Biochemist: How does the starting design, a 92-residue minibinder, sit on the RlpA-like protein double-psi beta-barrel domain-containing protein from Bradyrhizobium?

Target sequence: MRAQPTLLYCLTIFSLSAFSVAHAESGLASYYGYGKAARSGELTCAHRTRPFGSVLKVSYSGRTIQCRVNDRGPFIRGRIVDLSVPAARALGMMSAGVVRVSVE

Starting binder: DEYEEILGRMLEVADEAPEAEHREALRLSVEAVRGQLQLALAGRIDVEELREMIQGSLARFARQFDDPEIRARFGRLGEIAEELLDLAEAEQ

Modelled complex:
């Protein structure tokens, strides 16, 4: 009789999938820049609720970058994240200014 | 403890806002100031960068509202934040 490894695999996949989906959100992003962080090329972001120091995955047009939360806001309806200038540049959204992103 | 006294005064400005949405944004702004201060106290940024982050952040938040009442409150937060920045500078 064959063991059913599929059942164990499904349980582990379910746990990981549920955790991932709980953090995904979609909305508009713009960018910000202050001081040395903007000049140093550091990838940072602003978010209303994610903990300071946590890392967000932000996706736009098939590109994904990671940024560290160092600010709050934005407080504009429909905007879910603001990116540091280096992060916005790496994501390729500078010329558009405001773009729809997915945040994990 | 002196930082907490200054932050508490900033929270009083936030808590006095008449609109619930404005109170929430102002409270989150004070949370951002606290988080940025903690970066400076941990040596992750210097006081010059802390000043630029705090004042830049408060100015950015103010511009996200059309209501002069909340804009004035962000201005008052900026004024109180200078006391926090002066304290951090003295400890540098």
């Amino acid at each position: 009789m064959r063991a059913q490894p599929t059942l164990l695999y499904c349980l582990t996949i379910f746990s990981l999938s549920a955790f991932s989906v709980a953090h995904a959100e979609s909305g508009l992003a713009s960018y910000y820049g202050y001081g040395k962080a903007a000049r140093s090329g550091e990838l940072t972001c602003a978010h209303r609720t994610r903990p300071f120091g946590s890392v967000l995955k932000v996706s736009y047009s098939g590109r994904t970058i990671q940024c560290r939360v160092n600010d709050r806001g934005p407080f504009i309806r429909g905007r879910i994240v603001d990116l540091s200038v280096p992060a916005a540049r790496a994501l390729g959204m500078m010329s558009a200014g405001v773009v729809r992103v997915s945040v994990e | 403890d002196e930082y907490e006294e200054i932050l508490g005064r900033m929270l009083e400005v936030a808590d006095e806002a008449p609109e619930a949405e404005h109170r929430e944004a102002l409270r989150l702004s004070v949370e951002a100031v606290r988080g940025q201060l903690q970066l400076a106290l941990a040596g992750r940024i210097d006081v010059e960068e802390l000043r630029e982050m705090i004042q830049g952040s408060l100015a950015r938040f103010a511009r996200q509202f059309d209501d002069p009442e909340i804009r004035a409150r962000f201005g008052r937060l900026g004024e109180i934040a200078e006391e926090l920045l002066d304290l951090a500078e003295a400890e540098q």

Structural biologist: Every structure and binding effect here is computed, with nothing measured at the bench. The binder lays helices 2 and 3 mainly against target loops. Its Ala25, Leu28, Phe61 and Phe65 gather around target Phe75, while its Arg60 forms salt bridges with target Asp71 and Asp82. Binder Gln36 hydrogen-bonds to target Asn70 and Asp71, and binder Asp46 and Glu49 meet target Lys36. This is the first parent sequence, against which mutations are judged until a better design replaces it.

Biochemist: In the first trial, what happens to affinity with Glu49 to Asp and Gln64 to Phe?

Structural biologist: Predicted affinity falls sharply, so the parent sequence stays. Both positions are in helix 3. Asp shortens the side chain resting on target Lys36, and Phe cannot make Gln64's hydrogen bond to the backbone of target Phe75. Either could matter, but the variant cannot be placed reliably, so its contacts are unknown.

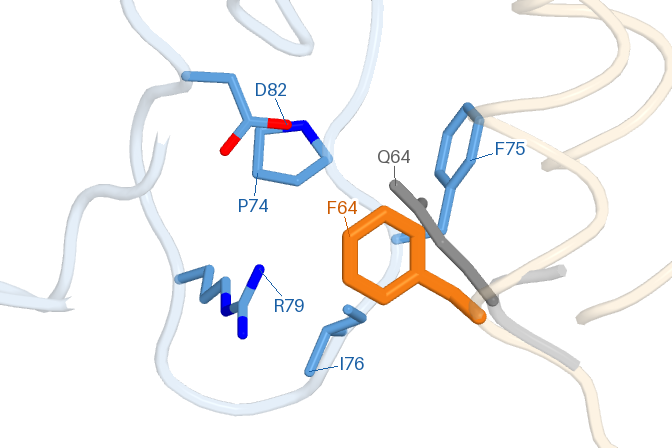
Gln64 to Phe, overlaid on the parent's pose, with the old side chain gray, the new one orange, and target residues including Phe75 and Ile76 blue. In every panel, a dashed line is a polar contact in that particular model; the text counts only contacts that most of the models share.

Biochemist: What is the expected effect of Asp15 to Asn with Leu39 to Arg?

Structural biologist: They are expected to enhance binding, and both enter the parent sequence. Position 15, in helix 1, has no lasting target contact either way. Leu39, in helix 2, has none either, and Arg lands near target Arg68, a like charge, which hardly explains a gain. Elsewhere, binder Glu31 and Met53 gain packing against target Phe52 and Tyr34, respectively, which may contribute.

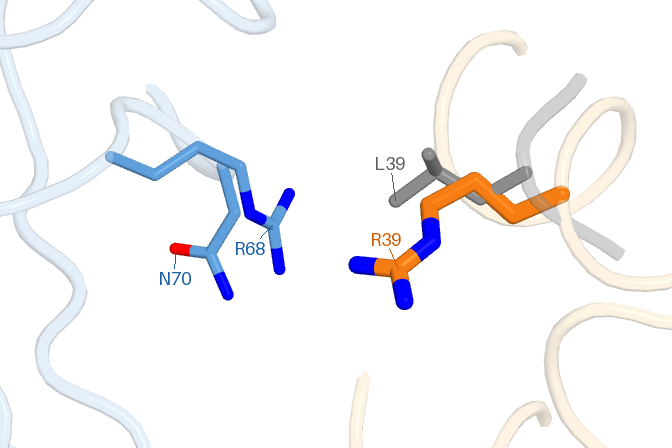
Leu39 to Arg, with target Arg68 and Asn70.

Biochemist: Would Ala32 to Gly help or hurt the interaction?

Structural biologist: It is predicted to help, and Gly32 is carried forward. Ala32, in helix 2, rests against target Arg72, whereas Gly only grazes that residue and Phe52. Several contacts disappear, but binder Phe61 now reaches target Gly73. Losing the methyl group may let the helix settle more comfortably against this loop.

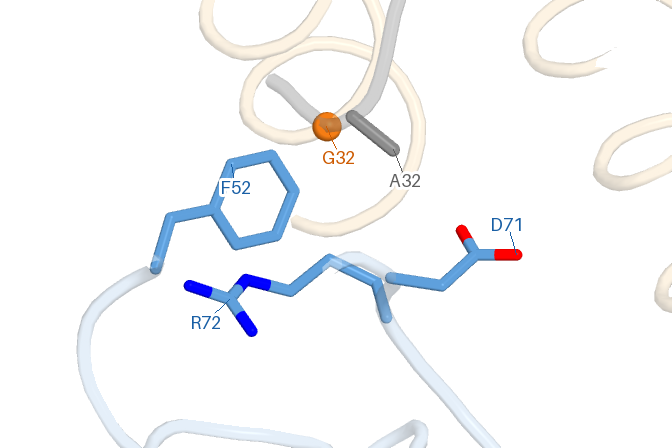
Ala32 to Gly, with target Phe52, Asp71 and Arg72.

Biochemist: How does affinity respond to Ser29 to His plus Phe61 to Leu?

Structural biologist: Computed affinity drops steeply, and neither is kept. His29, in helix 2, loses serine's light touch on target Phe75. Phe61, in helix 3, covers target Arg72, Gly73 and Phe75, while the smaller Leu reaches only Phe75. Reduced coverage is a plausible cost, but the two mutations cannot be separated here.

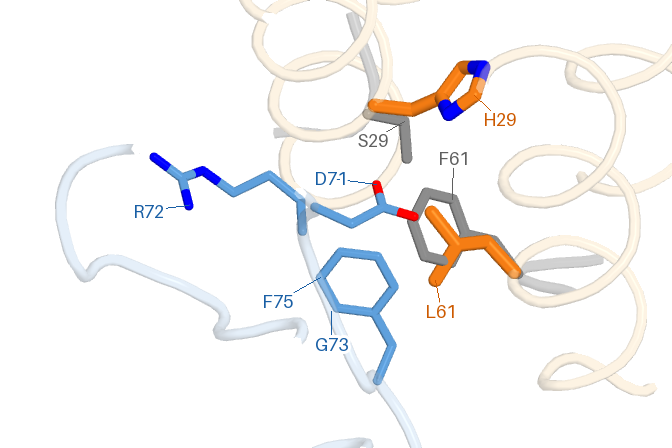
Phe61 to Leu and Ser29 to His, with target Arg72, Gly73 and Phe75.

Biochemist: What should we expect from Gly32 to Ile?

Structural biologist: It is expected to diminish binding greatly, so Gly stays. Ile presses against target Phe52, Asp71 and Arg72, yet binder Phe61 loses target Gly73. With Gly ahead of both Ala and Ile, I infer that bulk here props the helix away from its best fit, even while adding contacts.

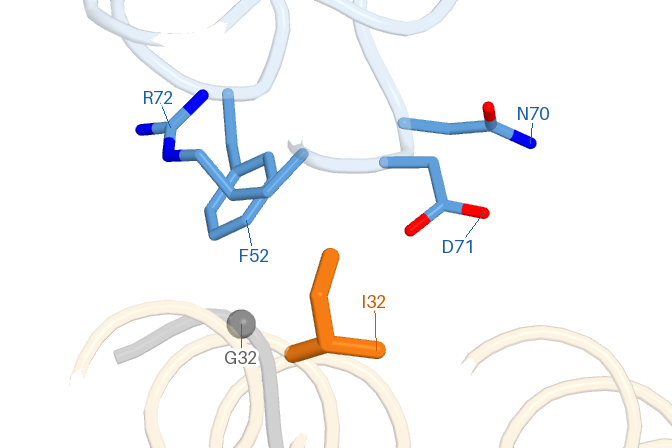
Gly32 to Ile, with target Phe52, Asp71 and Arg72.

Biochemist: Do Glu49 to Asn and Gly56 to Ile help or hurt?

Structural biologist: They hurt badly in the prediction and are dropped. Glu49 lies against target Lys36 and hydrogen-bonds to its backbone; the shorter, neutral Asn scarcely reaches it. Ile56, also in helix 3, gains packing on target Tyr34, but binder Ser57 and Arg60 lose theirs. Either the lost grip or crowding could be responsible.

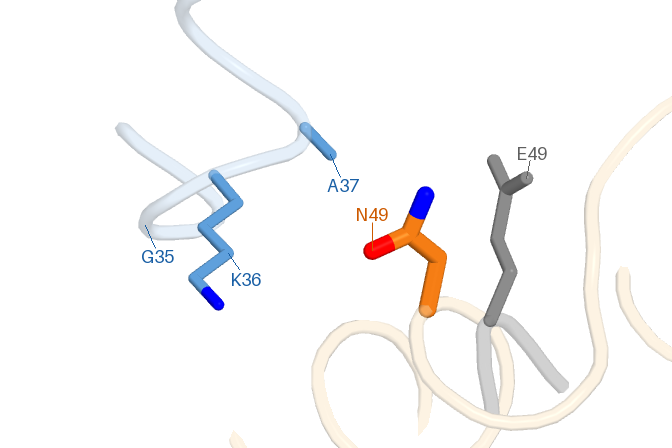
Glu49 to Asn, with target Gly35, Lys36 and Ala37.

Biochemist: What happens to affinity with Glu5 to Ala and Phe61 to Lys?

Structural biologist: Modelled affinity holds about steady, leaving the parent sequence unchanged. Position 5, in helix 1, stays out of the interface. Lys61 still lies on target Phe75 and adds a salt bridge to Asp71 and a hydrogen bond to the Arg72 backbone. Binder Arg60 loses those same polar contacts, so the gain may simply be cancelled.

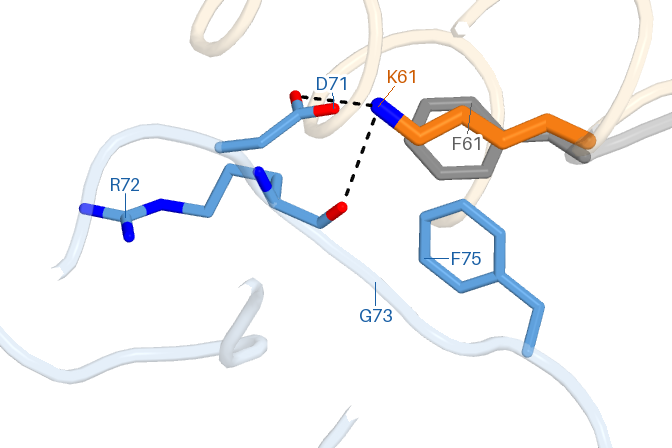
Phe61 to Lys, with target Asp71, Arg72 and Phe75.

Biochemist: What is the expected effect of Gln36 to His with Arg39 to Lys?

Structural biologist: Essentially none is expected, and the pair is not adopted. In helix 2, His36 preserves packing on target Phe52 and trades a hydrogen bond to the Asn70 backbone for one to Asp71. Lys39 stays positive and brushes target Asn70, no longer close to Arg68. It looks like an even exchange.

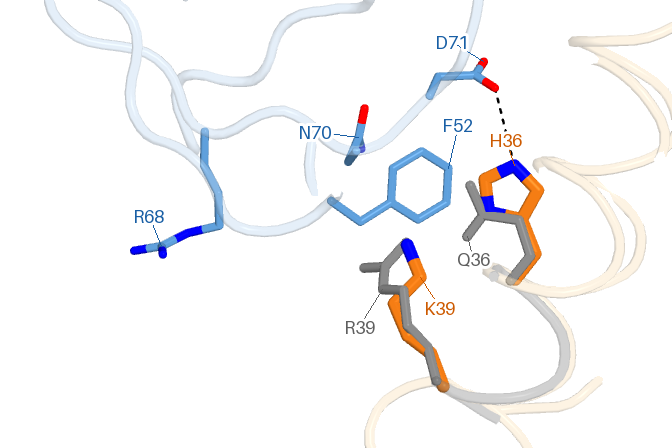
Gln36 to His and Arg39 to Lys, with target Phe52, Arg68, Asn70 and Asp71.

Biochemist: Would Glu24 to Gln with Leu28 to Asp help or hurt?

Structural biologist: The pair is predicted to hurt a great deal and is discarded. Both sit in helix 2, where position 24 skims target Arg48 either way. Asp28 gains a salt bridge to that arginine, but puts a carboxylate where leucine lies against target Phe75. Stripping water from a charge beside that ring may cost more than the bridge returns.

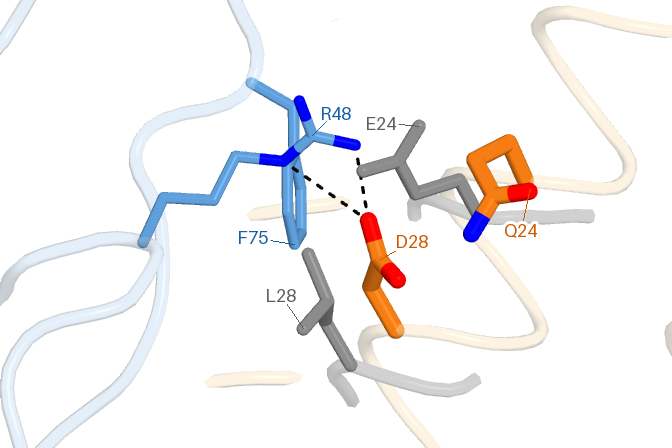
Leu28 to Asp and Glu24 to Gln, with target Arg48 and Phe75.

Biochemist: Where does affinity go with Leu28 to Tyr and Arg39 to Tyr?

Structural biologist: Predicted affinity falls a long way, so the parent sequence stands. Tyr28 keeps target Phe75 and adds Thr49. Tyr39 removes the like charge near target Arg68, making only glancing contact with Phe52, Gly53 and Val69. These contacts don't explain the loss.

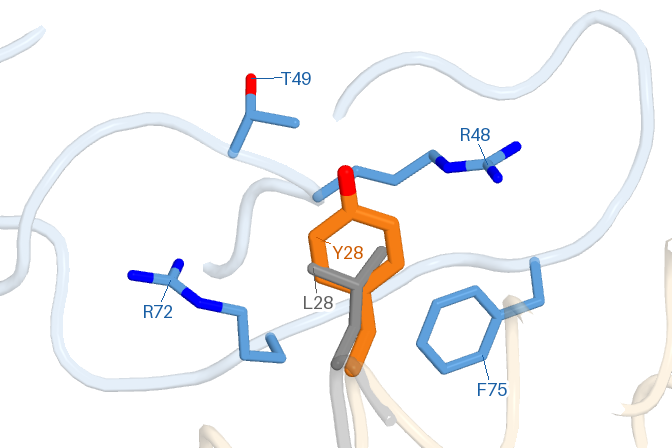
Leu28 to Tyr, with target Arg48, Thr49, Arg72 and Phe75.

Biochemist: What is expected from the reversion Arg39 to Leu alone?

Structural biologist: It is expected to diminish binding, so Arg stays. Leu avoids the like charge of target Arg68 but finds no stable contact. Because binder Asn15 remains, this trial isolates a benefit from Arg39, although the contacts leave its cause unclear.

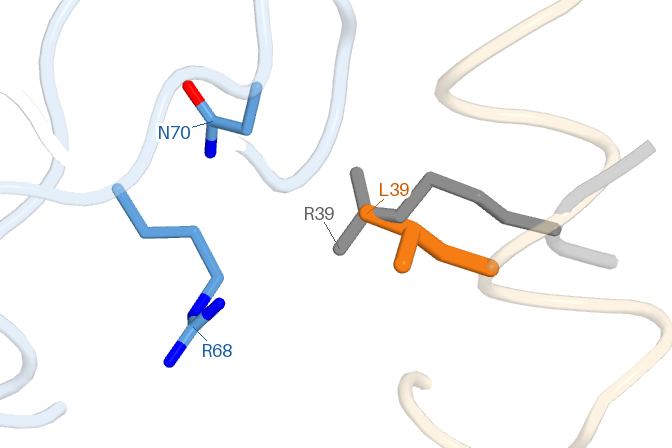
Arg39 to Leu, with target Arg68 and Asn70.

Biochemist: Would Gln36 to Val and Glu49 to Ala help or hurt?

Structural biologist: They are predicted to hurt severely, and neither is retained. These short, nonpolar side chains cannot reproduce the hydrogen bonds from Gln36 and Glu49 to the backbones of target Asn70 and Lys36. That may release two anchors at once, though no trustworthy pose emerges to show it.

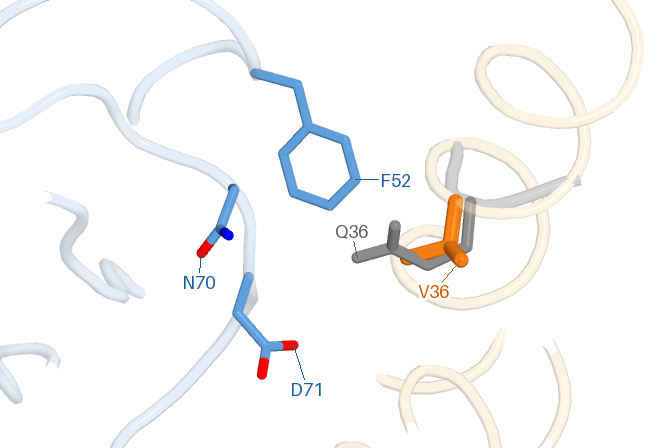
Gln36 to Val, overlaid on the parent's pose, with target Phe52, Asn70 and Asp71.

Biochemist: What does Gln64 to Trp do to affinity?

Structural biologist: Computed affinity falls heavily, and Gln stays. Gln64 lies against target Pro74 and Ile76 and hydrogen-bonds to the Phe75 backbone. Trp meets target Ile76 and Arg79 but loses that bond, while binder Ala25 and Phe65 both come off target Phe75. The large ring probably disturbs the fit around this loop.

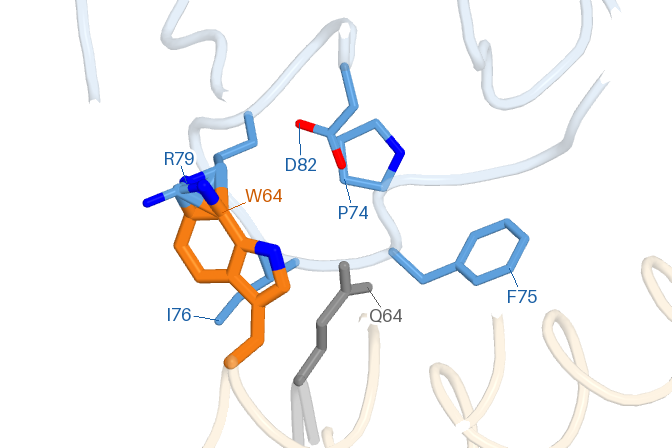
Gln64 to Trp, with target Pro74, Phe75, Ile76 and Arg79.

Biochemist: And the expected effect of Ser29 to Gln?

Structural biologist: It is expected to diminish binding substantially, so Ser remains. Like His earlier, Gln loses the faint contact with target Phe75. Binder Glu24 and Leu28 gain packing, while binder Ser57 leaves target Tyr34. A larger residue here may shift the helices, though the contacts give no firm explanation.

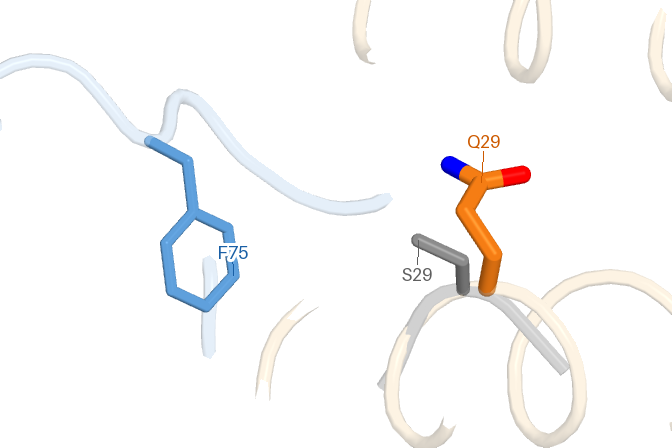
Ser29 to Gln, with target Phe75.

Biochemist: Do Glu24 to Ala and Gln36 to Arg help or hurt?

Structural biologist: They hurt greatly in the model and are set aside. Ala24 loses a marginal contact with target Arg48. Arg36 keeps glutamine's contacts with target Phe52 and Asn70 and adds a salt bridge to Asp71, but binder Phe61 loses target Gly73. Crowding is possible, yet that contact also vanishes in the neutral His36 trial, so the cause is uncertain.

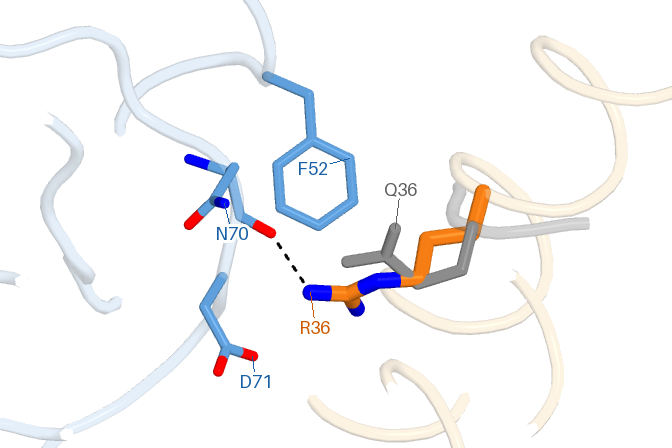
Gln36 to Arg, with target Phe52, Asn70 and Asp71.

Biochemist: What happens to affinity with Phe61 to Gln and Arg76 to Gln?

Structural biologist: Predicted affinity rises, and both join the parent sequence. Gln61 still rests on target Phe75, and its amide hydrogen-bonds to the backbones of Arg72 and Phe75, which a phenyl ring cannot do. Binder Ser29 and Arg39 also settle against target Phe75 and Phe52, respectively. Binder position 76, in helix 4, has no persistent contact either way, so Gln61 offers the visible explanation, but its share is not isolated.

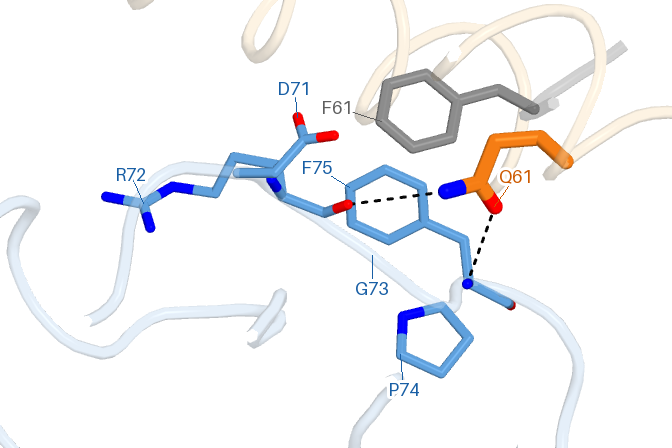
Phe61 to Gln, with target Arg72, Gly73, Pro74 and Phe75.

Biochemist: What effect is expected from Asp46 to Gln?

Structural biologist: No real effect on binding is expected, and Asp stays. This loop residue loses its salt bridge to target Lys36, while binder Glu49 gains a hydrogen bond to that lysine's backbone, perhaps compensating.

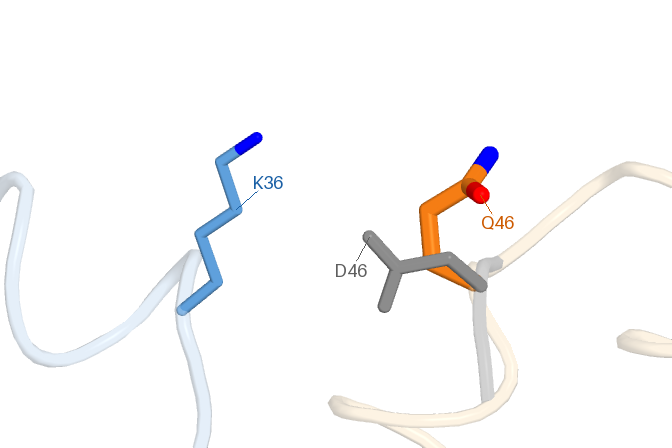
Asp46 to Gln, with target Lys36.

Biochemist: Which design is best overall?

Structural biologist: The one carrying Asp15 to Asn, Ala32 to Gly, Leu39 to Arg, Phe61 to Gln and Arg76 to Gln. It is predicted to bind far better than the start, with a confidently modelled interface.

Final binder: DEYEEILGRMLEVANEAPEAEHREALRLSVEGVRGQLQRALAGRIDVEELREMIQGSLARQARQFDDPEIRARFGQLGEIAEELLDLAEAEQ

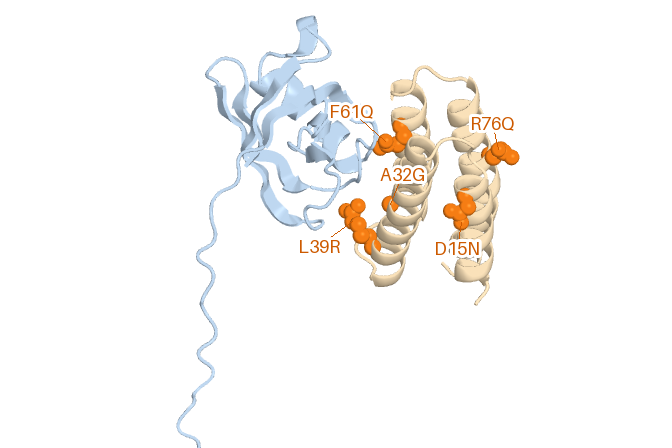
The final complex, with the target pale blue, the binder pale orange and side chains that differ from the start as orange spheres.

Biochemist: So what does this target want from a binder?

Structural biologist: The predictions favor a close fit to the target loop from Asn70 to Arg77, with hydrogen bonds to its backbone and packing around Phe75. Binder Arg60, never mutated, bridges target Asp71 and Asp82 and lies against Tyr32 and Tyr34. Around it, the favored binder residues are glutamines at 36, 61 and 64, with Gln64 finally meeting target Arg79 and Asp82. His36 and Lys61 appear tolerated in the pairs tried.

They also favor Gly at binder position 32, a small Ser at 29, aliphatic Leu at 28, Arg over Leu at 39, and Glu at 49 reaching target Lys36, although the evidence at 28 and 49 comes only from paired mutations. The binder's Asp46 salt bridge looks dispensable. The predictions argue against bulk at 29, 32 and 64, and against adding contacts for their own sake: variants with new salt bridges from 28, 36 or 61 do no better than their parent.